# Tuning a nanobody against a bacterial BON domain-containing protein

Target, a BON domain-containing protein from bacteria: MMRTDAELKADLMERIDSLPSINKADIEVFVDHGEVTLNGHVDTYQTRFQVERTARRVQGMRALQIKIKPTETIHKRGSR

Starting nanobody (VHH): QVQLVESGGGSVQAGGSLRLSCAASGSIPSLIFMGWYRQAPGKQRELVAAINLSGSPVYADFVKGRFTISRDNAKNTVYLQMNSLKPEDTAVYYCKASPRSPGNPPRLDKYWGQGTQVTVSS

The two are predicted to dock like this:
């Protein structure tokens, strides 16, 4: 099962973007020689957990590093 | 039910340009991901470029800045501007669209176009 970095990135972006509440997130996907880094911010720890679980289902990664930070709980204000 | 209609393929000389279009029609859910794949004779289909709902693209390494993907969300249409075409770009180009997968369990439906031939001669 040979996957290019672009194919991995596309798969990750597609799956992450399909998650509930992802509209409140700011996630970048970086892939280099099969090694994946997810960086950015989400609104809740629950969303971070969903992103991580979703990413771990992708086949063909050599490594996965999660650098996503929750911005506390969901607020009416405070998304910055 | 989504139908994808590709256009813009054809024959050009090396160094030339083509612009591919793919319009989605039918009962269109949110199309969170649209993209282009290609298949040359005797080879496996490969990703060329894809773009998500917010406009963030991904490109295969062989593109090397020669192609640009874009989308018009109001028209559910994705475009591929192909510049500096090479003979090795000769292939059938397929449009793909992926809806948001709501519900439990989510289902990853994927829609494919019929393909459009791109031929680049020396």
């Amino acid at each position: 099962m040979m996957r290019t970095d672009a194919e991995l990135k596309a798969d990750l972006m597609e799956r992450i973007d399909s998650l509930p509440s992802i509209n409140k997130a700011d996630i970048e996907v970086f892939v280099d020689h099969g090694e994946v880094t997810l960086n950015g911010h989400v609104d809740t720890y629950q969303t971070r957990f969903q992103v991580e679980r979703t990413a771990r289902r992708v086949q063909g990664m050599r490594a996965l590093q999660i650098k996503i930070k929750p911005t506390e709980t969901i607020h009416k204000r405070g998304s910055r | 039910q989504v139908q994808l209609v590709e256009s813009g393929g054809g024959s050009v000389q090396a160094g030339g340009s083509l612009r591919l279009s793919c319009a989605a029609s039918g009962s269109i859910p949110s199309l969170i991901f649209m993209g282009w794949y290609r298949q040359a004779p005797g080879k496996q289909r490969e990703l060329v470029a894809a773009i998500n709902l917010s406009g963030s693209p991904v490109y295969a390494d062989f593109v090397k800045g020669r192609f640009t993907i874009s989308r018009d969300n109001a028209k559910n249409t994705v475009y591929l501007q192909m510049n500096s075409l090479k003979p090795e770009d000769t292939a059938v180009y397929y449009c793909k669209a992926s809806p948001r997968s709501p519900g439990n369990p989510p289902r990853l439906d994927k829609y494919w176009g019929q393909g459009t031939q791109v031929t680049v001669s020396s």

The site centres on a target helix, where A6, A10 and M13 offer a nonpolar patch among the charged E7, K9, E14 and D17. Beyond S18 lies a loop containing L19, P20 and I22, and a strand containing I27, E28 and V29 runs nearby.

At the start, the binder's L47 and V58 cover the early turns of the helix, F33 the middle and I32 the far end. Binder N52 hydrogen-bonds to target D17, while binder K96 and S98 engage target E14. Numbering is sequential along each chain and follows no antibody scheme.

Nothing here is measured: all structures and outcomes are computed predictions.

## 1. F33L

With F33L in CDR1, the modelled interface improves, and this mutant becomes the running best. Phenylalanine lies against target A10, M13 and E14, whereas leucine keeps A10 and E14. Around target E14, binder I32 gains a contact and the salt bridge passes from binder K96 to K110. The smaller hydrophobic side chain may let its neighbours settle more comfortably against the helix.

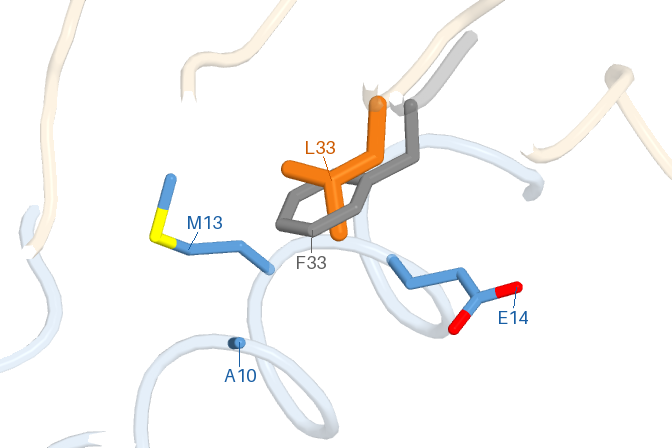
F33L beside target A10, M13 and E14, with the old side chain in gray, the new one in orange and target residues in blue. Each close-up shows one of several predicted models, with close polar atoms joined by dashes; the text counts only contacts that most of the models share.

## 2. N52R

The change N52R, in CDR2, improves the modelled interface and joins F33L in the running best. Both side chains rest on target M13, but arginine turns the hydrogen bond to D17 into a salt bridge and also hydrogen-bonds to the backbone of target I27. Its length and branched, charged tip plausibly let it hold helix and strand at once.

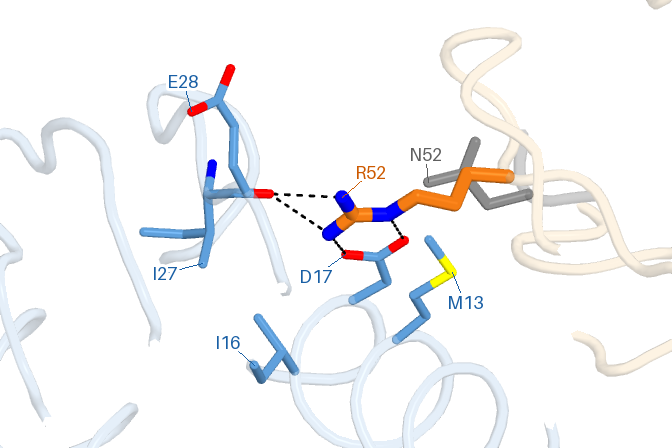
N52R with target M13, I16, D17, I27 and E28.

## 3. R52V, P57Y and V58I

When R52V, P57Y and V58I are combined in CDR2, the modelled interface deteriorates sharply, and the mutant is dropped. V52 still meets target M13 but cannot bond to D17 or I27. I58 keeps target A6, K9 and A10 while losing M13, and Y57 only grazes K9. Losing arginine's polar bonds is a likely cause, though the three effects cannot be separated.

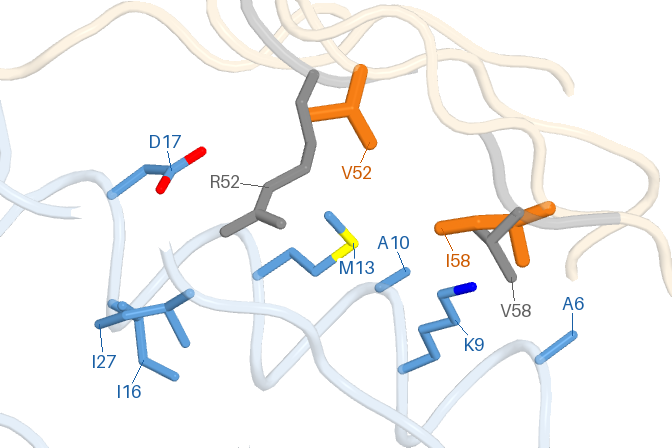
V58I and R52V with target A6, K9, A10, M13, I16, D17 and I27.

## 4. L108I

L108I in CDR3 leaves the modelled interface essentially unchanged, so leucine stays. Leucine leans on target R15, and isoleucine leans on the adjacent E14. Moving the branch point of the side chain seems to trade one contact for another of similar worth.

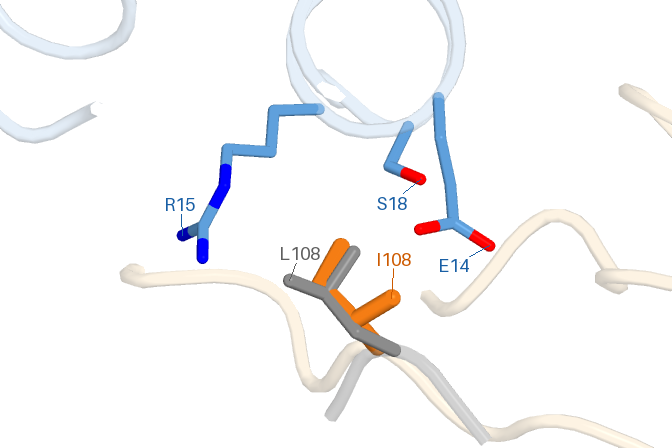
L108I near target E14, R15 and S18.

## 5. V58L

The modelled interface deteriorates with V58L in CDR2, and valine is retained. Valine fits against target A6, K9, A10 and M13. Leucine loses A6, and binder L33 comes away from target E14. New contacts from binder R100 and S101 to target S18 do not compensate. The longer side chain may sit less well on this alanine-rich surface and shift the binder along with it.

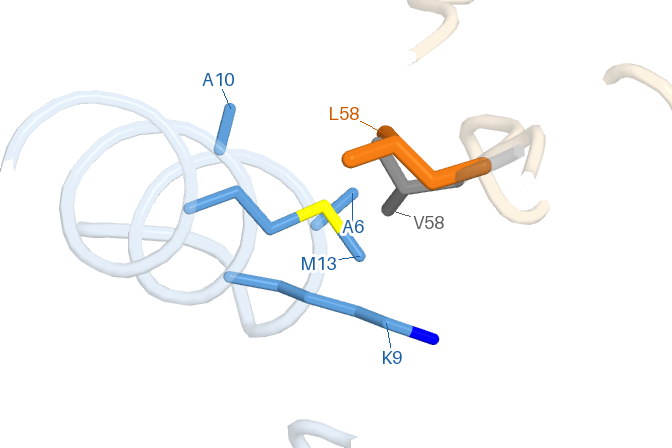
V58L against target A6, K9, A10 and M13.

## 6. I32D

I32D in CDR1 makes the modelled interface deteriorate severely and is discarded. Isoleucine touches target E14, D17 and S18, while aspartate touches only D17. The likeliest problem is charge, since a carboxylate now sits beside an acidic stretch of the target. Binder K96 regains its salt bridge to target E14, and binder R100 bonds to the backbone of target L19, but neither rescues the mutant.

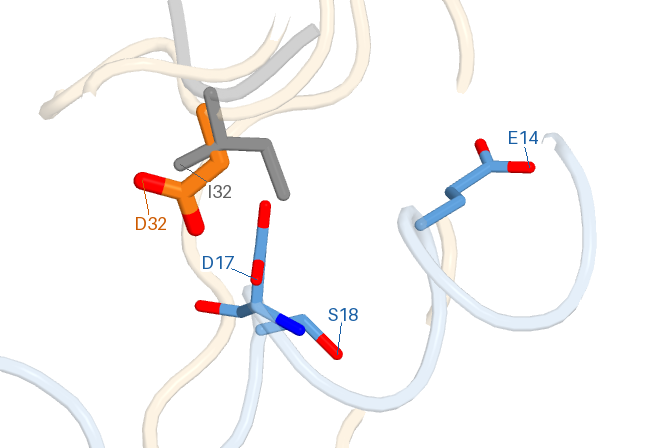
I32D beside target E14, D17 and S18.

## 7. S56Y, P57L and D109H

This mutant carries S56Y and P57L in CDR2 and D109H in CDR3, and its modelled interface deteriorates greatly. The original residues are all peripheral: S56 grazes target M13, P57 grazes K9 and M13, and D109 grazes E14. After the changes, the binder cannot be placed reliably, so there are no new contacts to show which is responsible. None is kept.

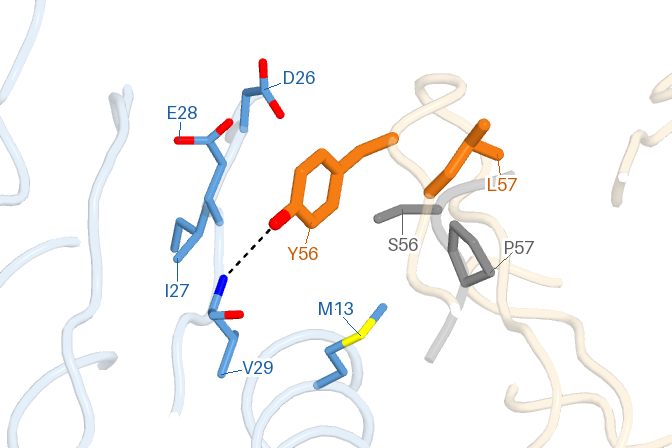
S56Y and P57L with target M13, D26, I27, E28 and V29.

## 8. S56T

With S56T in CDR2, the modelled interface holds steady. Serine and threonine both just brush target M13, so the added methyl group apparently finds little to cover. The running best keeps serine.

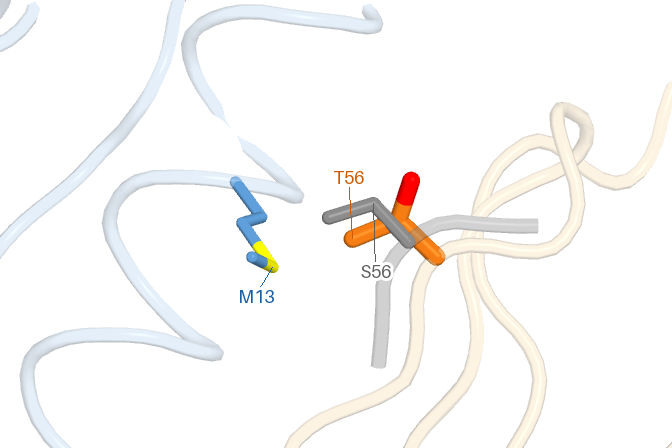
S56T near target M13.

## 9. P57T

P57T makes no appreciable difference to the modelled interface and is not carried forward. Either residue sits at the fringe of target K9 and M13. This suggests that CDR2 can hold a suitable shape without the rigidity of proline.

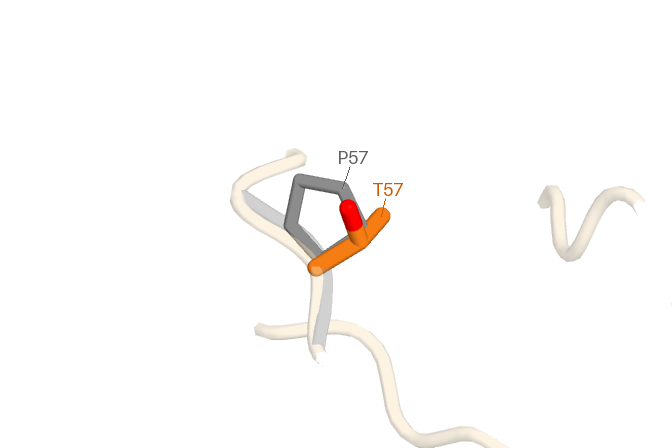
P57T, with no target residue close enough to be drawn.

## 10. R52K

After R52K in CDR2, the modelled interface deteriorates sharply, so arginine stays. Lysine preserves the contact with target M13 and the salt bridge to D17, but the hydrogen bond to the I27 backbone disappears. Binder L33 also loses target E14, and binder V58 loses target A10.

Positive charge alone is evidently insufficient. Arginine's broad guanidinium group can donate hydrogen bonds over a wider span than lysine's amine, and bridging D17 and I27 may help seat the neighbouring binder residues.

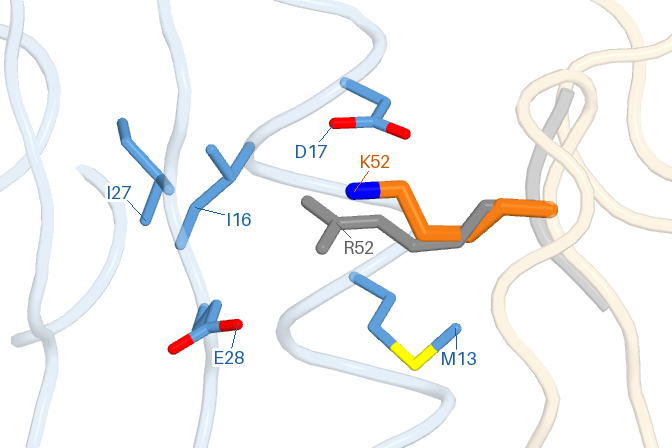
R52K with target M13, I16, D17, I27 and E28.

## 11. G103F

The modelled interface is about the same with G103F in CDR3, and glycine remains. Despite its size, phenylalanine only skims target P20, as glycine does. Binder N104 gains a contact with that proline, without a clear benefit.

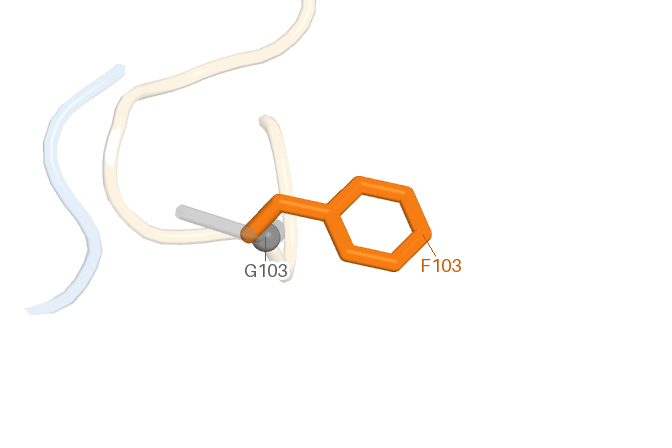
G103F, with no target residue near enough to show.

## 12. L108Q

L108Q in CDR3 has little effect on the modelled interface and is not adopted. Leucine's contact with target R15 goes, and glutamine finds no stable partner. Since giving it up costs so little, the R15 contact probably contributes little to the running best.

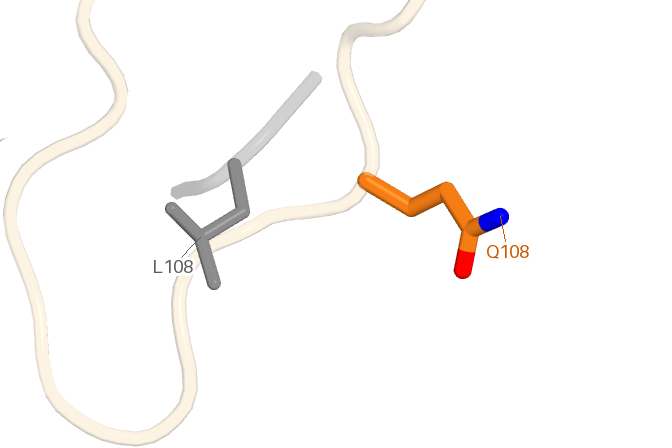
L108Q, with the old binder laid onto the new pose and no target residue close enough to be drawn.

## 13. G103Y

With G103Y, the modelled interface is again effectively unchanged, and the running best stands. Tyrosine stays at the margin of target P20, while binder P106 picks up a contact with target L19. Both aromatic residues are thus tolerated at 103, probably because the position lies mostly outside the interface.

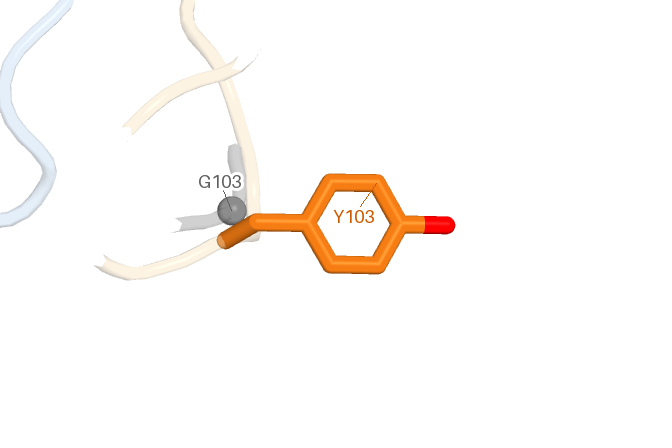
G103Y, with no target residue within drawing distance.

## 14. R52F, L108K and K110R

Combining R52F in CDR2 with L108K and K110R in CDR3 makes the modelled interface deteriorate severely, and all three are dropped. No dependable binding pose emerges. In the running best, R52 bonds to target D17 and I27, L108 touches R15, and K110 forms a salt bridge with E14. Phenylalanine cannot supply arginine's polar bonds, which makes R52F a reasonable suspect, but the other changes may contribute.

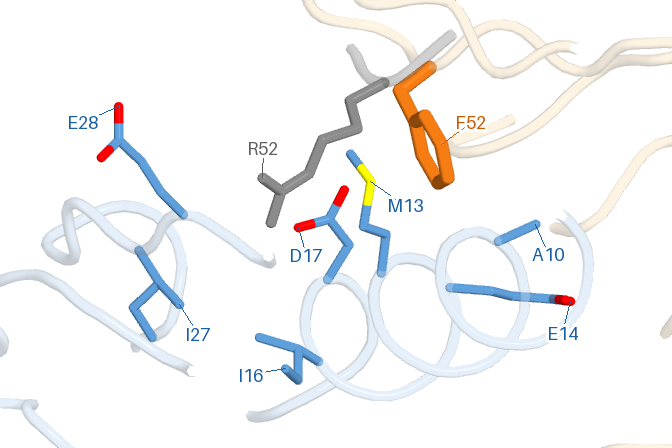
R52F with target A10, M13, E14, I16, D17, I27 and E28.

## 15. R100L

R100L in CDR3 leaves the modelled interface much as it is, so arginine is kept. A hydrogen bond to the backbone of target D17 gives way to leucine resting on target S18, and binder L33 loses its contact with target E14. Unlike the arginine at 52, this one appears replaceable.

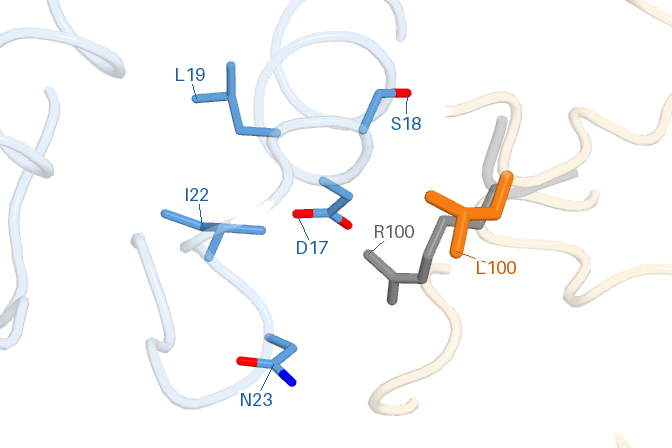
R100L near target D17, S18, L19, I22 and N23.

## 16. S98H

The modelled interface deteriorates greatly with S98H in CDR3, and serine stays. Serine sits against target E14 and hydrogen-bonds to it. Histidine does both and adds a hydrogen bond to target S18, so the contacts do not explain the result. One possibility is that the ring is too bulky this close to the helix.

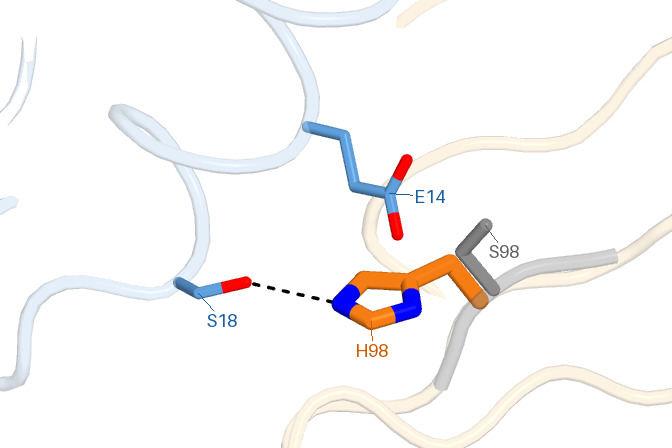
S98H beside target E14 and S18.

## 17. V58D

With V58D in CDR2, the modelled interface deteriorates drastically, and the change is rejected. The binder has no reliable placement, so any explanation rests on valine's contacts with target A6, K9, A10 and M13. Burying a carboxylate on that largely nonpolar patch would probably be costly, even with K9 nearby.

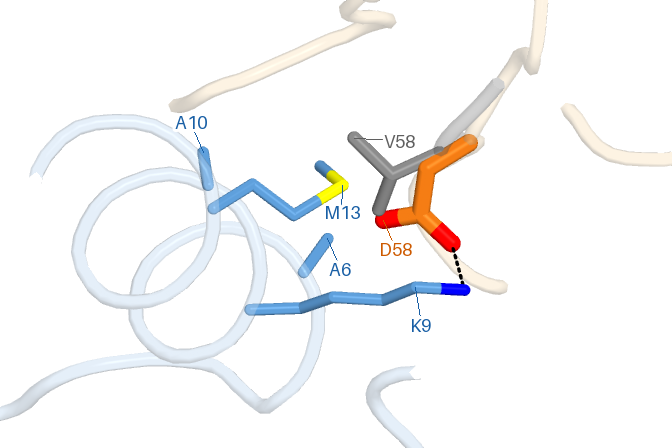
V58D with target A6, K9, A10 and M13.

## 18. V58Y

V58Y also causes the modelled interface to deteriorate severely, leaving valine in place. The pose is again too uncertain to read contacts from. Tyrosine may simply be too large for the space against target A6 and A10, which would fit the milder setback with leucine.

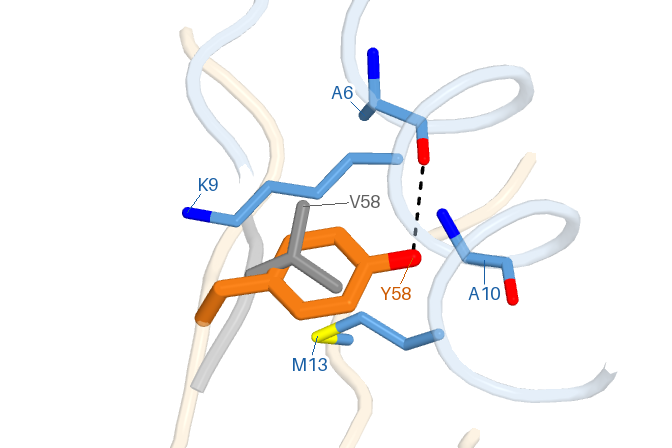
V58Y with target A6, K9, A10 and M13.

## 19. I32V, S101Y and L108I

With I32V in CDR1 and both S101Y and L108I in CDR3, the modelled interface improves, and this mutant becomes the running best. V32 keeps target D17 but gives up E14 and S18. Y101 brushes target P20, where serine has no stable contact, and residue 108 moves from target R15 to S18.

Elsewhere, binder K96 regains its salt bridge to target E14, while target S18 gains a hydrogen bond from the backbone of binder P99 and a contact with binder R100. CDR3 may be settling more closely around the end of the helix. No single change can take the credit: L108I is neutral alone in mutant 4, and the other two are not tested separately.

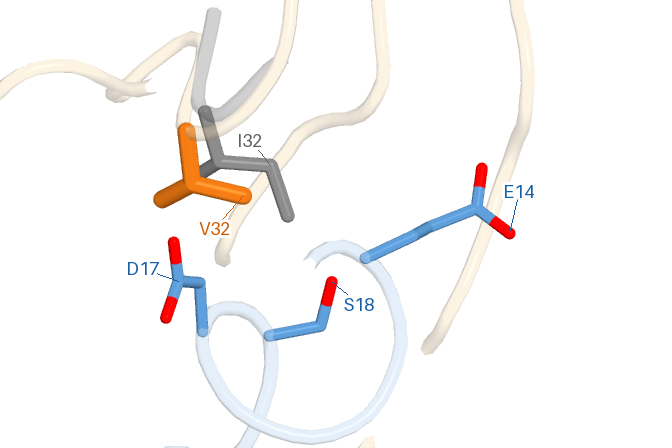
I32V beside target E14, D17 and S18.

## The final design

The best design overall is mutant 19, which carries I32V, F33L, N52R, S101Y and L108I. Its modelled interface improves greatly on the starting one and is predicted with confidence.

Final sequence: QVQLVESGGGSVQAGGSLRLSCAASGSIPSLVLMGWYRQAPGKQRELVAAIRLSGSPVYADFVKGRFTISRDNAKNTVYLQMNSLKPEDTAVYYCKASPRYPGNPPRIDKYWGQGTQVTVSS

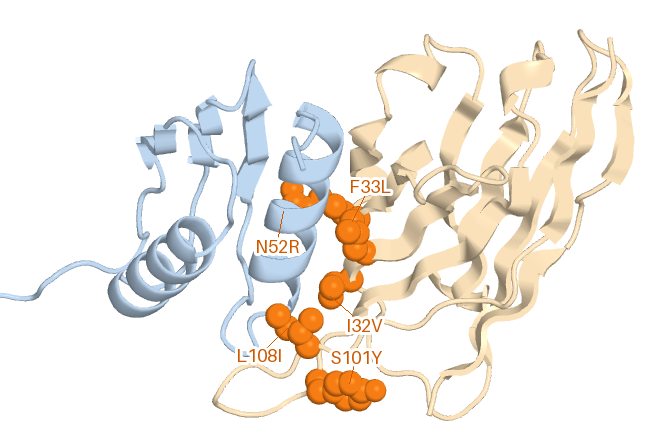
The whole final complex, with the target in pale blue, the binder in pale orange and the side chains that differ from the start as orange spheres.

## What this target wants from a binder

The predictions favor arginine at binder position 52, where it lies on target M13, pairs with D17 and reaches the I27 backbone. It does better than asparagine, and lysine is a poor substitute despite its charge.

Along the helix, they favor modestly sized hydrophobic side chains. Binder position 58 prefers valine against target A6, K9 and A10, with leucine worse and aspartate or tyrosine far worse. Position 33 does better with leucine than phenylalanine, and position 32 accommodates isoleucine or, in the final combination, valine. The binder's framework adds L47 against target A6 and E7, and Q44 against M1, though neither position is varied.

Around target E14, the favored design keeps a small hydrogen-bonding serine at binder position 98 and salt bridges from K96 and K110. Binder P99, R100, P106 and I108 cover the end of the helix and the following loop. The single changes tried at binder positions 56, 57, 100, 103 and 108 make little difference, although combinations involving peripheral positions can matter in either direction.

For better predicted binding, avoid replacing R52, putting an acidic residue at 32 or 58, or adding bulk at 58 or 98.